# Shaping a minibinder for a periplasmic heavy metal sensor

We begin with a helical minibinder of 92 residues, modelled against a periplasmic heavy metal sensor from the Bacteroidota/Chlorobiota group. The structures and binding outcomes we discuss are all computed, not measured in an experiment.

The target sequence, possibly one domain of the protein, is MNTKIFLVSILLTVTTLLSAQDKISLTEVEKVREYLSLNDSQYNSIKKYVTEIESILDEDKRIIEDLKKRVMNDDEPGFFEKIKAKRGRDDRVSKIKDLKKKIERQLNDEQKEKYKNIIKPDLQGLSKEEIFGPEK

Our starting binder is SESPEDALELIINMRGIDPEGEDVLNDDDEVREFLSALANGDENKLFRQFLRRIAQLEAKKNRTPADERLLRKLRAIYGADDTEEAARAFRQ

Co-folded model of the target and the binder:
């Protein structure tokens, strides 16, 4: 067997495997456990924090959809209703940021490098077009 | 805030608020007039301007003591749940 052919085959196999693993989401806790080689203590803590993140994301989605529904039905929120909604969203953004920091603190330096390849959830800002669709 | 759609965008938008625009809420008298307008039912007309003023002051690199006092008062209004609470917070 030609040594160059064997080495090329190994390289192609490794490249394919790496490409297949590029898109792990933080909320896929079992895939995260395997990818980062989490021990039981790390896994249990991170699973708990991910559950908290998922709860916040669900709450935010419900609140935004309710506000959209009110706007589309000409039921405009009052000034302080809007202020409370803005405060609440800022708080949820901050809570998710803090939970992601708590997850990162569970990791050693080698795991932290691999963690950079994991897609983290966040609450994104959206333009009017992104919320309501193209122009009016 | 002129439209409900604009207001919802501001609630959701994490990209920041453009600090450019009309200078309002520049001193205690203007804030008092703002609170009076809210008490009289003009609750939705100044949402964008209120948020913009806070953003302008927070972005300012060299805030004066007067800027700091005003920012503290606007932040206290931001923390209130209704006009009466906002008025009390402004007076402190």
């Amino acid at each position: 067997m030609n040594t160059k052919i064997f080495l090329v085959s190994i390289l192609l196999t490794v490249t394919t495997l790496l490409s297949a693993q590029d898109k792990i989401s933080l909320t896929e806790v079992e895939k995260v456990r395997e990818y980062l080689s989490l021990n039981d203590s790390q896994y249990n803590s991170i699973k708990k924090y991910v559950t908290e993140i998922e709860s916040i994301l669900d709450e935010d989605k419900r609140i935004i959809e309710d506000l959209k529904k009110r706007v589309m039905n000409d039921d405009e929120p009052g000034f302080f209703e809007k202020i409370k909604a803005k405060r609440g969203r800022d708080d949820r953004v901050s809570k998710i940021k803090d939970l992601k920091k708590k997850i990162e603190r569970q990791l050693n330096d080698e795991q932290k490098e691999k963690y950079k390849n994991i897609i983290k959830p966040d609450l994104q800002g959206l333009s009017k077009e992104e919320i309501f669709g193209p122009e009016k | 805030s002129e439209s409900p759609e604009d207001a919802l965008e501001l609630i959701i938008n994490m990209r920041g608020i453009d600090p450019e625009g009309e200078d309002v809420l520049n001193d205690d008298d203007e804030v008092r007039e703002f609170l009076s307008a809210l008490a009289n039912g003009d609750e939705n007309k100044l949402f964008r301007q209120f948020l913009r003023r806070i953003a302008q002051l927070e972005a300012k690199k060299n805030r004066t003591p007067a800027d700091e006092r005003l920012l503290r008062k606007l932040r206290a209004i931001y923390g209130a749940d209704d006009t009466e609470e906002a008025a009390r917070a402004f007076r402190q």

The binder's first helix lies against the target's Ile64, Leu67, Val71, Ile131 and Phe132, with a salt bridge to Lys128. Its other helices gather around the target's Phe79, Phe80 and Ile83, and reach Arg87.

Each candidate carries one or more swaps in the binder, and we compare it with the parent sequence, the best design up to that point.

## Ile12 to Val, Leu38 to Gln, Leu51 to Phe

Together, these swaps are expected to hurt badly. Ile12 nestles among the target's Ile64, Leu126 and Ile131, while Leu38 covers its Phe79 and Phe80. Neither the shorter valine nor the polar glutamine keeps a steady contact. Phe51 does reach the target's Ile83 and Lys86, but the whole binder shifts, so we cannot blame any one swap.

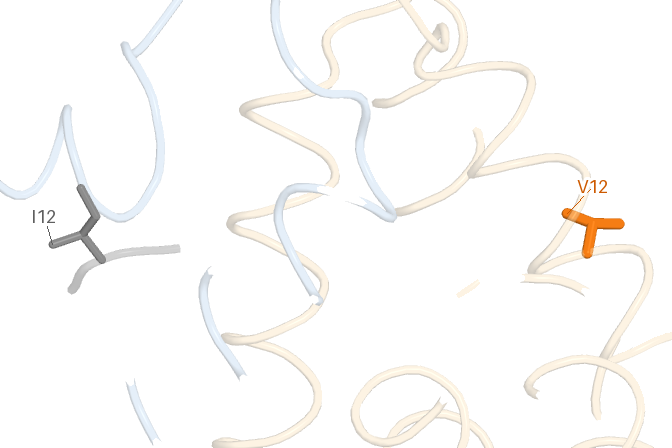
Ile12 to Val, with the old binder laid onto the new pose, the old side chain gray and the new orange; target residues, blue in these close-ups, are too distant to appear here. Only one of the repeated predictions is pictured each time, with dashes for its possible hydrogen bonds; the discussion ignores those that don't recur across predictions.

## Arg15 to Gly

The predicted effect is positive. Neither residue holds a steady contact with the target, so contacts don't explain the gain. Perhaps glycine lets this loop bend more comfortably. We carry Gly15 into the parent sequence.

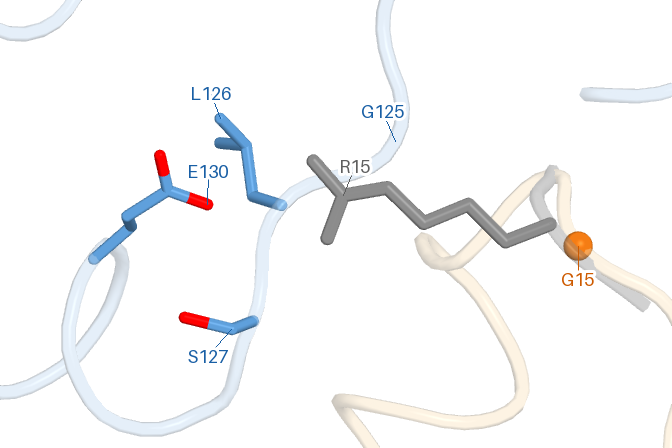
Arg15 to Gly, near the target's Gly125, Leu126, Ser127 and Glu130.

## Leu8 to Met, Met14 to Pro

This pair is expected to help. In the first helix, Leu8 touches the target's Leu67, Lys68 and Phe132; the longer, flexible methionine keeps these and adds Ile64 and Ile131. In the loop, Pro14 stays on the target's Val93 but gives up Gly125, which the binder's Asn13 picks up. Fuller packing and a stiffer loop could both contribute, and we keep both swaps.

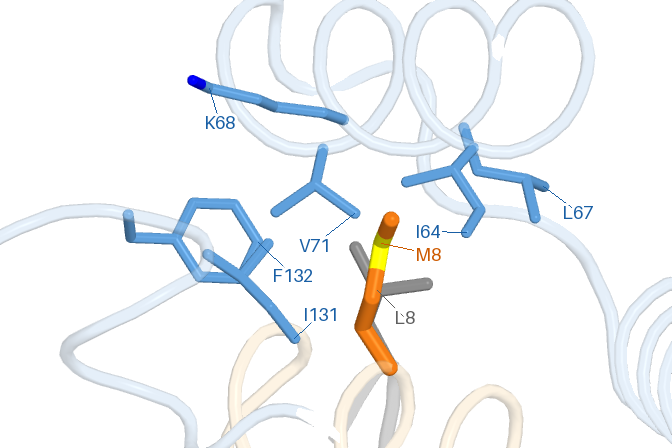
Leu8 to Met, among the target's Ile64, Leu67, Lys68, Ile131 and Phe132.

## Asp6 to Glu, Glu9 to Pro, Phe47 to His

Here the predicted effect is strongly negative. In the parent sequence, Asp6 and Glu9 engage the target's Lys128, and Phe47 rests against its Phe79, Lys82 and Ile83. The candidate has no reliable placement, leaving us only chemistry to reason from: proline can disrupt a helix, and histidine is a more polar partner for an oily patch.

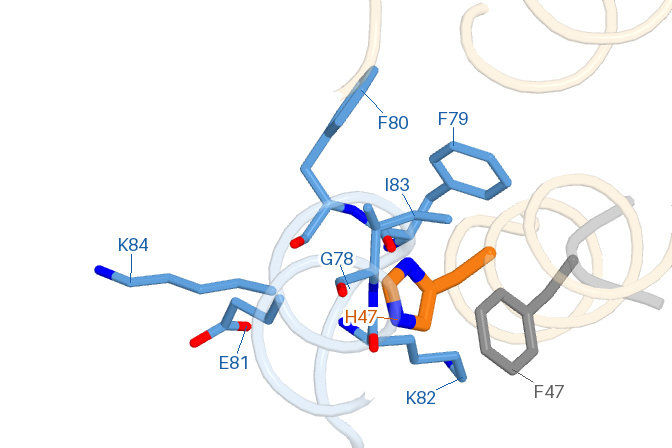
Phe47 to His, overlaid on the earlier pose beside the target's Phe79, Lys82 and Ile83.

## Thr83 to Ser

We get essentially no predicted change. In the last helix, Thr83 only grazes the target's Phe80, and serine settles against it. That closer contact brings no evident benefit, so the parent sequence stays.

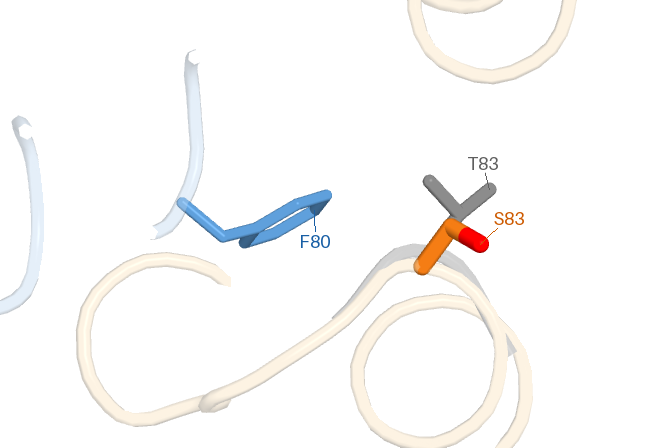
Thr83 to Ser, next to the target's Phe80.

## Glu9 to Tyr

The predicted effect is about neutral. Tyrosine still lies against the target's Ser127 and Lys128, but loses glutamate's hydrogen bond to the Lys128 backbone. That bond looks dispensable, at least with a ring in its place. We retain Glu9.

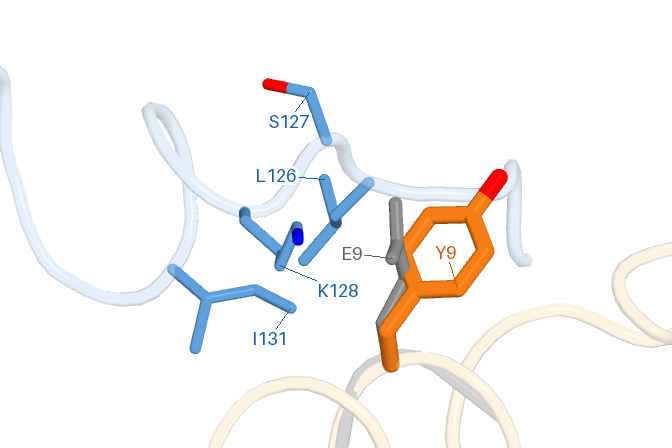
Tyrosine replacing Glu9 beside the target's Ser127 and Lys128.

## Leu10 to Gln, Tyr78 to Asp

These swaps are expected to hurt a great deal. Tyr78, in the fourth helix, packs against the target's Ile83, Lys86 and Arg87 and hydrogen-bonds to Arg87 and Asp90. Aspartate gains a salt bridge to Arg87, but loses those hydrogen bonds and the Lys86 packing. Position 10 also loses its backbone bond to the target's Lys86. The new charge pair apparently cannot make up for all this.

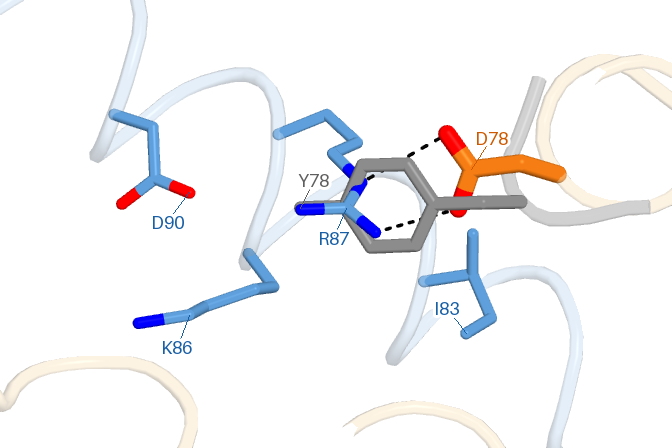
Tyr78 to Asp, facing the target's Ile83, Lys86, Arg87 and Asp90.

## Phe47 to Leu, Ala80 to Gly, Ala86 to Ser

The predicted effect is negative, and large. Leu47 keeps phenylalanine's partners, and Gly80 keeps the backbone bond to the target's Arg87. Ser86, however, lets go of the target's Phe80, and the binder's Met8 slips off the target's Ile64 and Lys68. Less hydrophobic surface may loosen the whole fit.

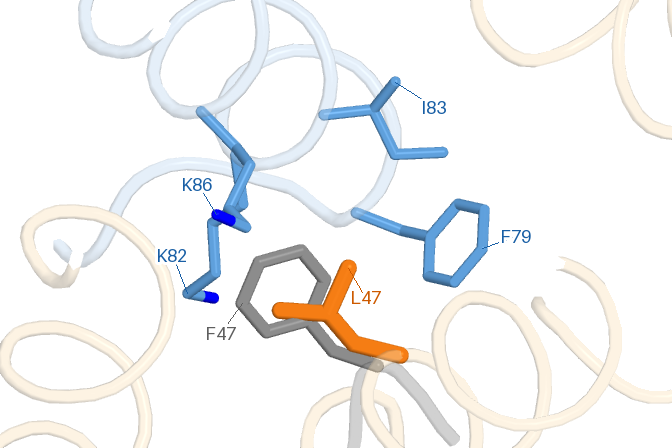
Phe47 to Leu, against the target's Phe79, Lys82 and Ile83.

## Pro4 to Leu, Glu9 to Lys, Leu10 to Tyr

This candidate, too, is expected to hurt severely. Leu4 preserves the contacts with the target's Val71 and Glu76. Lys9 loses hold of the target's Ser127 and Lys128, plausibly because like charges repel, and Tyr10 lacks the backbone bond to the target's Lys86. The salt bridge to Lys128 passes from the binder's Asp6 to Glu5, suggesting a resettled first helix.

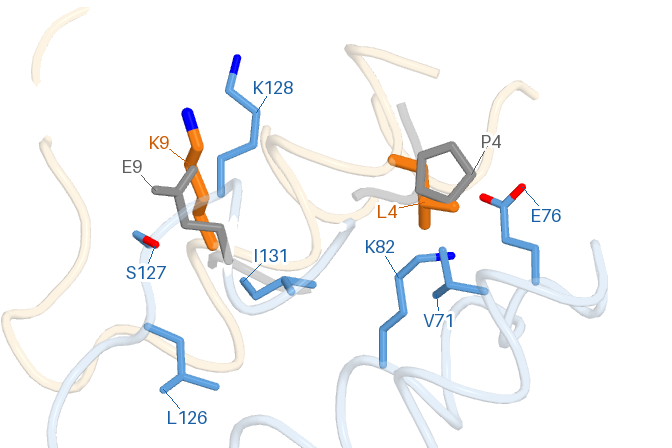
Pro4 to Leu and Glu9 to Lys, with the target's Val71, Glu76, Ser127 and Lys128.

## Glu43 to Asp, Phe47 to Arg

We see a large negative predicted effect. Both original residues sit in the third helix and touch the target's Phe79. No trustworthy pose emerges for the candidate. Arginine would bring positive charge to a hydrophobic patch beside the target's Lys82, though the shorter Asp43 could also contribute.

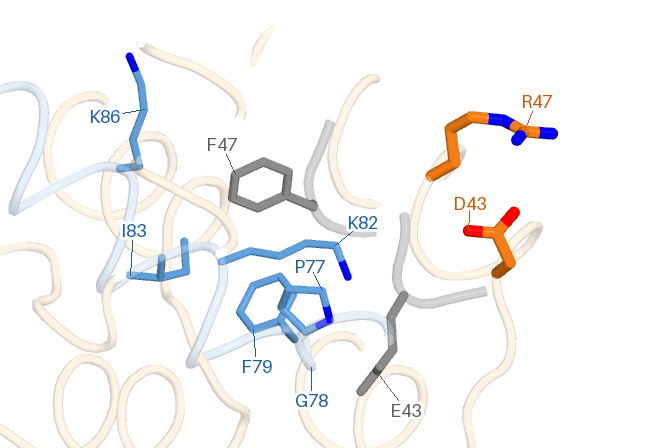
Phe47 to Arg and Glu43 to Asp, overlaid on the earlier pose near the target's Gly78, Phe79, Lys82 and Ile83.

## Ile12 to Phe, Phe34 to Thr

The combination is expected to hurt substantially. Phe12 keeps isoleucine's partners and adds the target's Leu67, but the binder's Met8 is drawn away from the target's Ile64 and Lys68, perhaps through crowding. In the second helix, small, polar Thr34 loses the contact that phenylalanine makes with the target's Phe79. Either change could be costly.

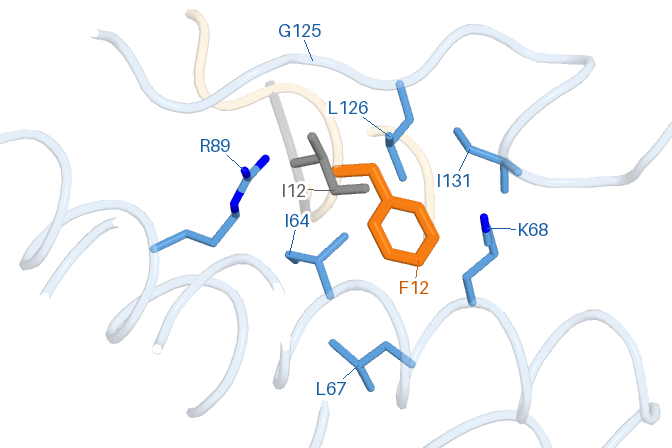
Ile12 to Phe, among the target's Ile64, Leu67, Leu126 and Ile131.

## Phe47 to Glu, Tyr78 to Arg

The predicted effect is heavily negative. Both rings flank the target's Ile83, and with charges in their place the binder finds no convincing position. Glu47 would probably suit the oily surface poorly, while Arg78 would face the target's positive Lys86 and Arg87.

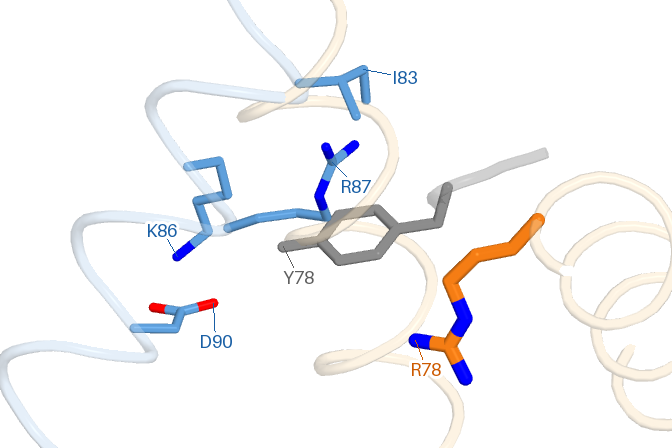
Tyr78 to Arg, overlaid on the earlier pose by the target's Ile83, Lys86, Arg87 and Asp90.

## Leu10 to Gln

On its own, this swap is expected to hurt. The backbone hydrogen bond to the target's Lys86 disappears, so leucine may work indirectly, by positioning the first helix. The loss is smaller than when Tyr78 to Asp accompanies it, which suggests that the aspartate adds harm of its own.

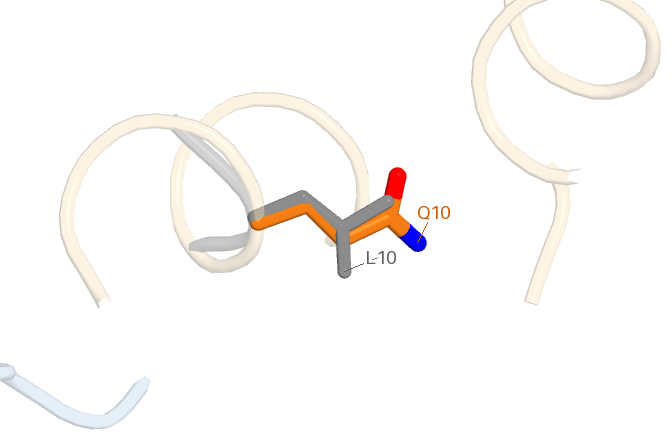
Leu10 to Gln, with no target residue near enough to draw.

## Phe50 to Glu, Ile77 to Thr

For this pair, the predicted effect is sharply negative. Phe50 packs against the target's Phe79 and Ile83, whereas Ile77 merely brushes its Phe80. The candidate cannot be placed with confidence. Burying a charge at position 50 is a plausible cause, but we cannot separate the swaps.

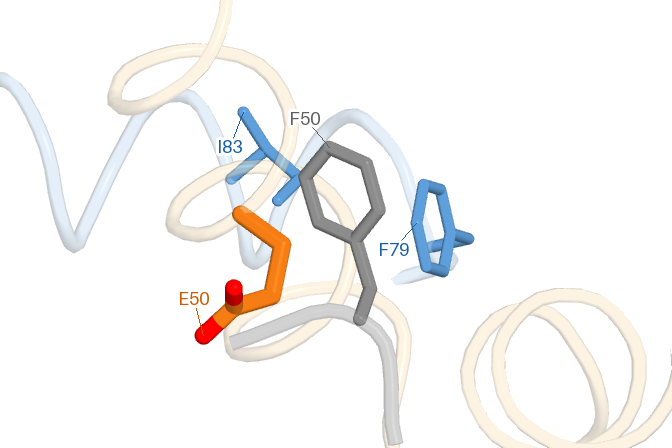
Phe50 to Glu, overlaid on the earlier pose beside the target's Phe79 and Ile83.

## Ala86 to Leu

The larger side chain is expected to hurt. Like alanine, it touches the target's Phe80, while the binder's Glu43 loses contact with the target's Gly78. The contacts explain little; perhaps this spot has room for only a small group.

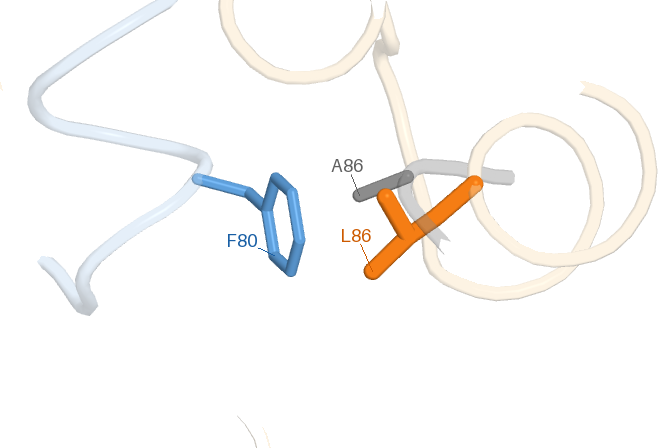
Ala86 to Leu, against the target's Phe80.

## Asn13 to Gln, Gly16 to Pro, Thr83 to Ser

Together these have a positive predicted effect. Gln13 keeps the backbone bond to the target's Lys86 but releases its Gly125 and Leu126. Pro16 makes no steady contact, yet around it Pro14 reaches the target's Gln124 and Gly15 bonds to its Lys86. Elsewhere, Tyr78 loses its bond to the target's Asp90.

Ser83 again meets the target's Phe80. Since that swap is predicted to be neutral alone, a reshaped loop is the likelier source of the gain. All three swaps enter the parent sequence.

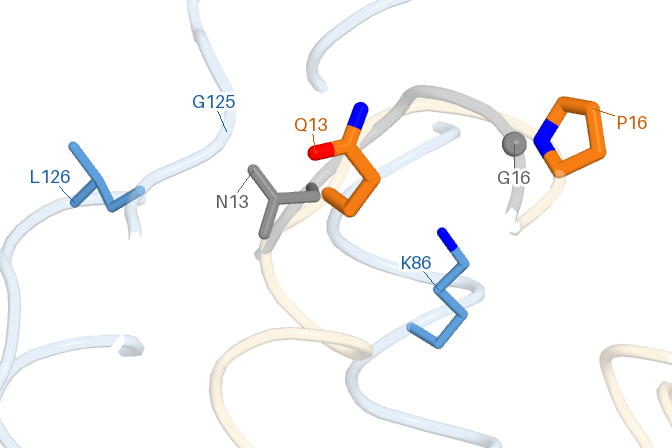
Asn13 to Gln and Gly16 to Pro, near the target's Lys86, Gly125 and Leu126.

## Met8 to Phe, Phe47 to Met

Exchanging these side chains is expected to hurt. Phe8 adds the target's Val71, and Met47 keeps its old partners. But the binder's Pro4 loses that same valine, and its Ile11 leaves the target's Ala85. The bulky ring may displace its neighbors, or methionine may cover the other patch less well.

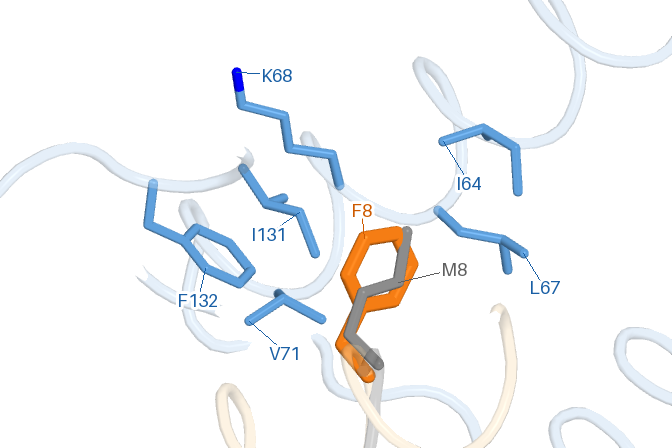
Met8 to Phe, among the target's Ile64, Leu67, Val71, Ile131 and Phe132.

## Glu5 to Arg, Ile77 to Ala

The predicted effect here is negative. Arg5 stays against the target's Lys128 and Phe132 but loses Val71, and puts a positive charge beside that lysine. Ala77 gives up a faint contact with the target's Phe80. Both could matter, and we keep neither.

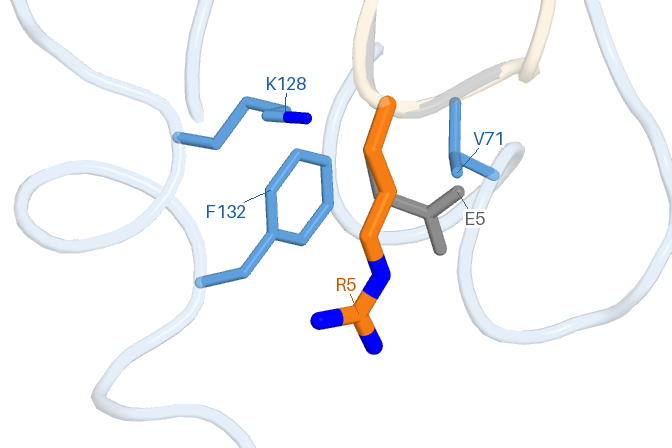
Glu5 to Arg, beside the target's Val71, Lys128 and Phe132.

## What this target wants from a binder

Our best design carries Met8, Gln13, Pro14, Gly15, Pro16 and Ser83. It is predicted to bind far better than the start, with a confidently modelled interface.

Its sequence is SESPEDAMELIIQPGPIDPEGEDVLNDDDEVREFLSALANGDENKLFRQFLRRIAQLEAKKNRTPADERLLRKLRAIYGADDSEEAARAFRQ

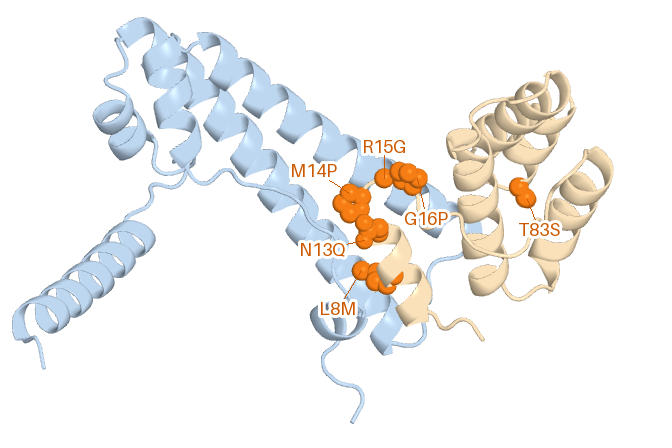
The final complex, with the target pale blue, the binder pale orange and side chains that differ from the start as orange spheres.

The predictions favor hydrophobic cover on two patches. The binder's Met8 and Ile12 fill the surface around the target's Ile64 and Ile131. The binder's Phe34, Leu38, Phe47 and Phe50 surround the target's Phe79, while Tyr78 extends the cover across the target's Ile83 to Arg87. Much of this evidence comes from combined swaps, so individual preferences remain inferences.

Around these patches, the predictions favor acidic binder residues, Asp6 and Asp81, opposite the target's Lys128 and Arg87. They also favor leucine at position 10, a small alanine at 86, and a loop of proline and glycine at 14 to 16 whose backbone meets the target's Lys86 and Asp90.

They argue against charged or polar replacements for the binder's aromatic rings, positive charge beside the target's Lys128, and extra bulk where side chains already fit snugly.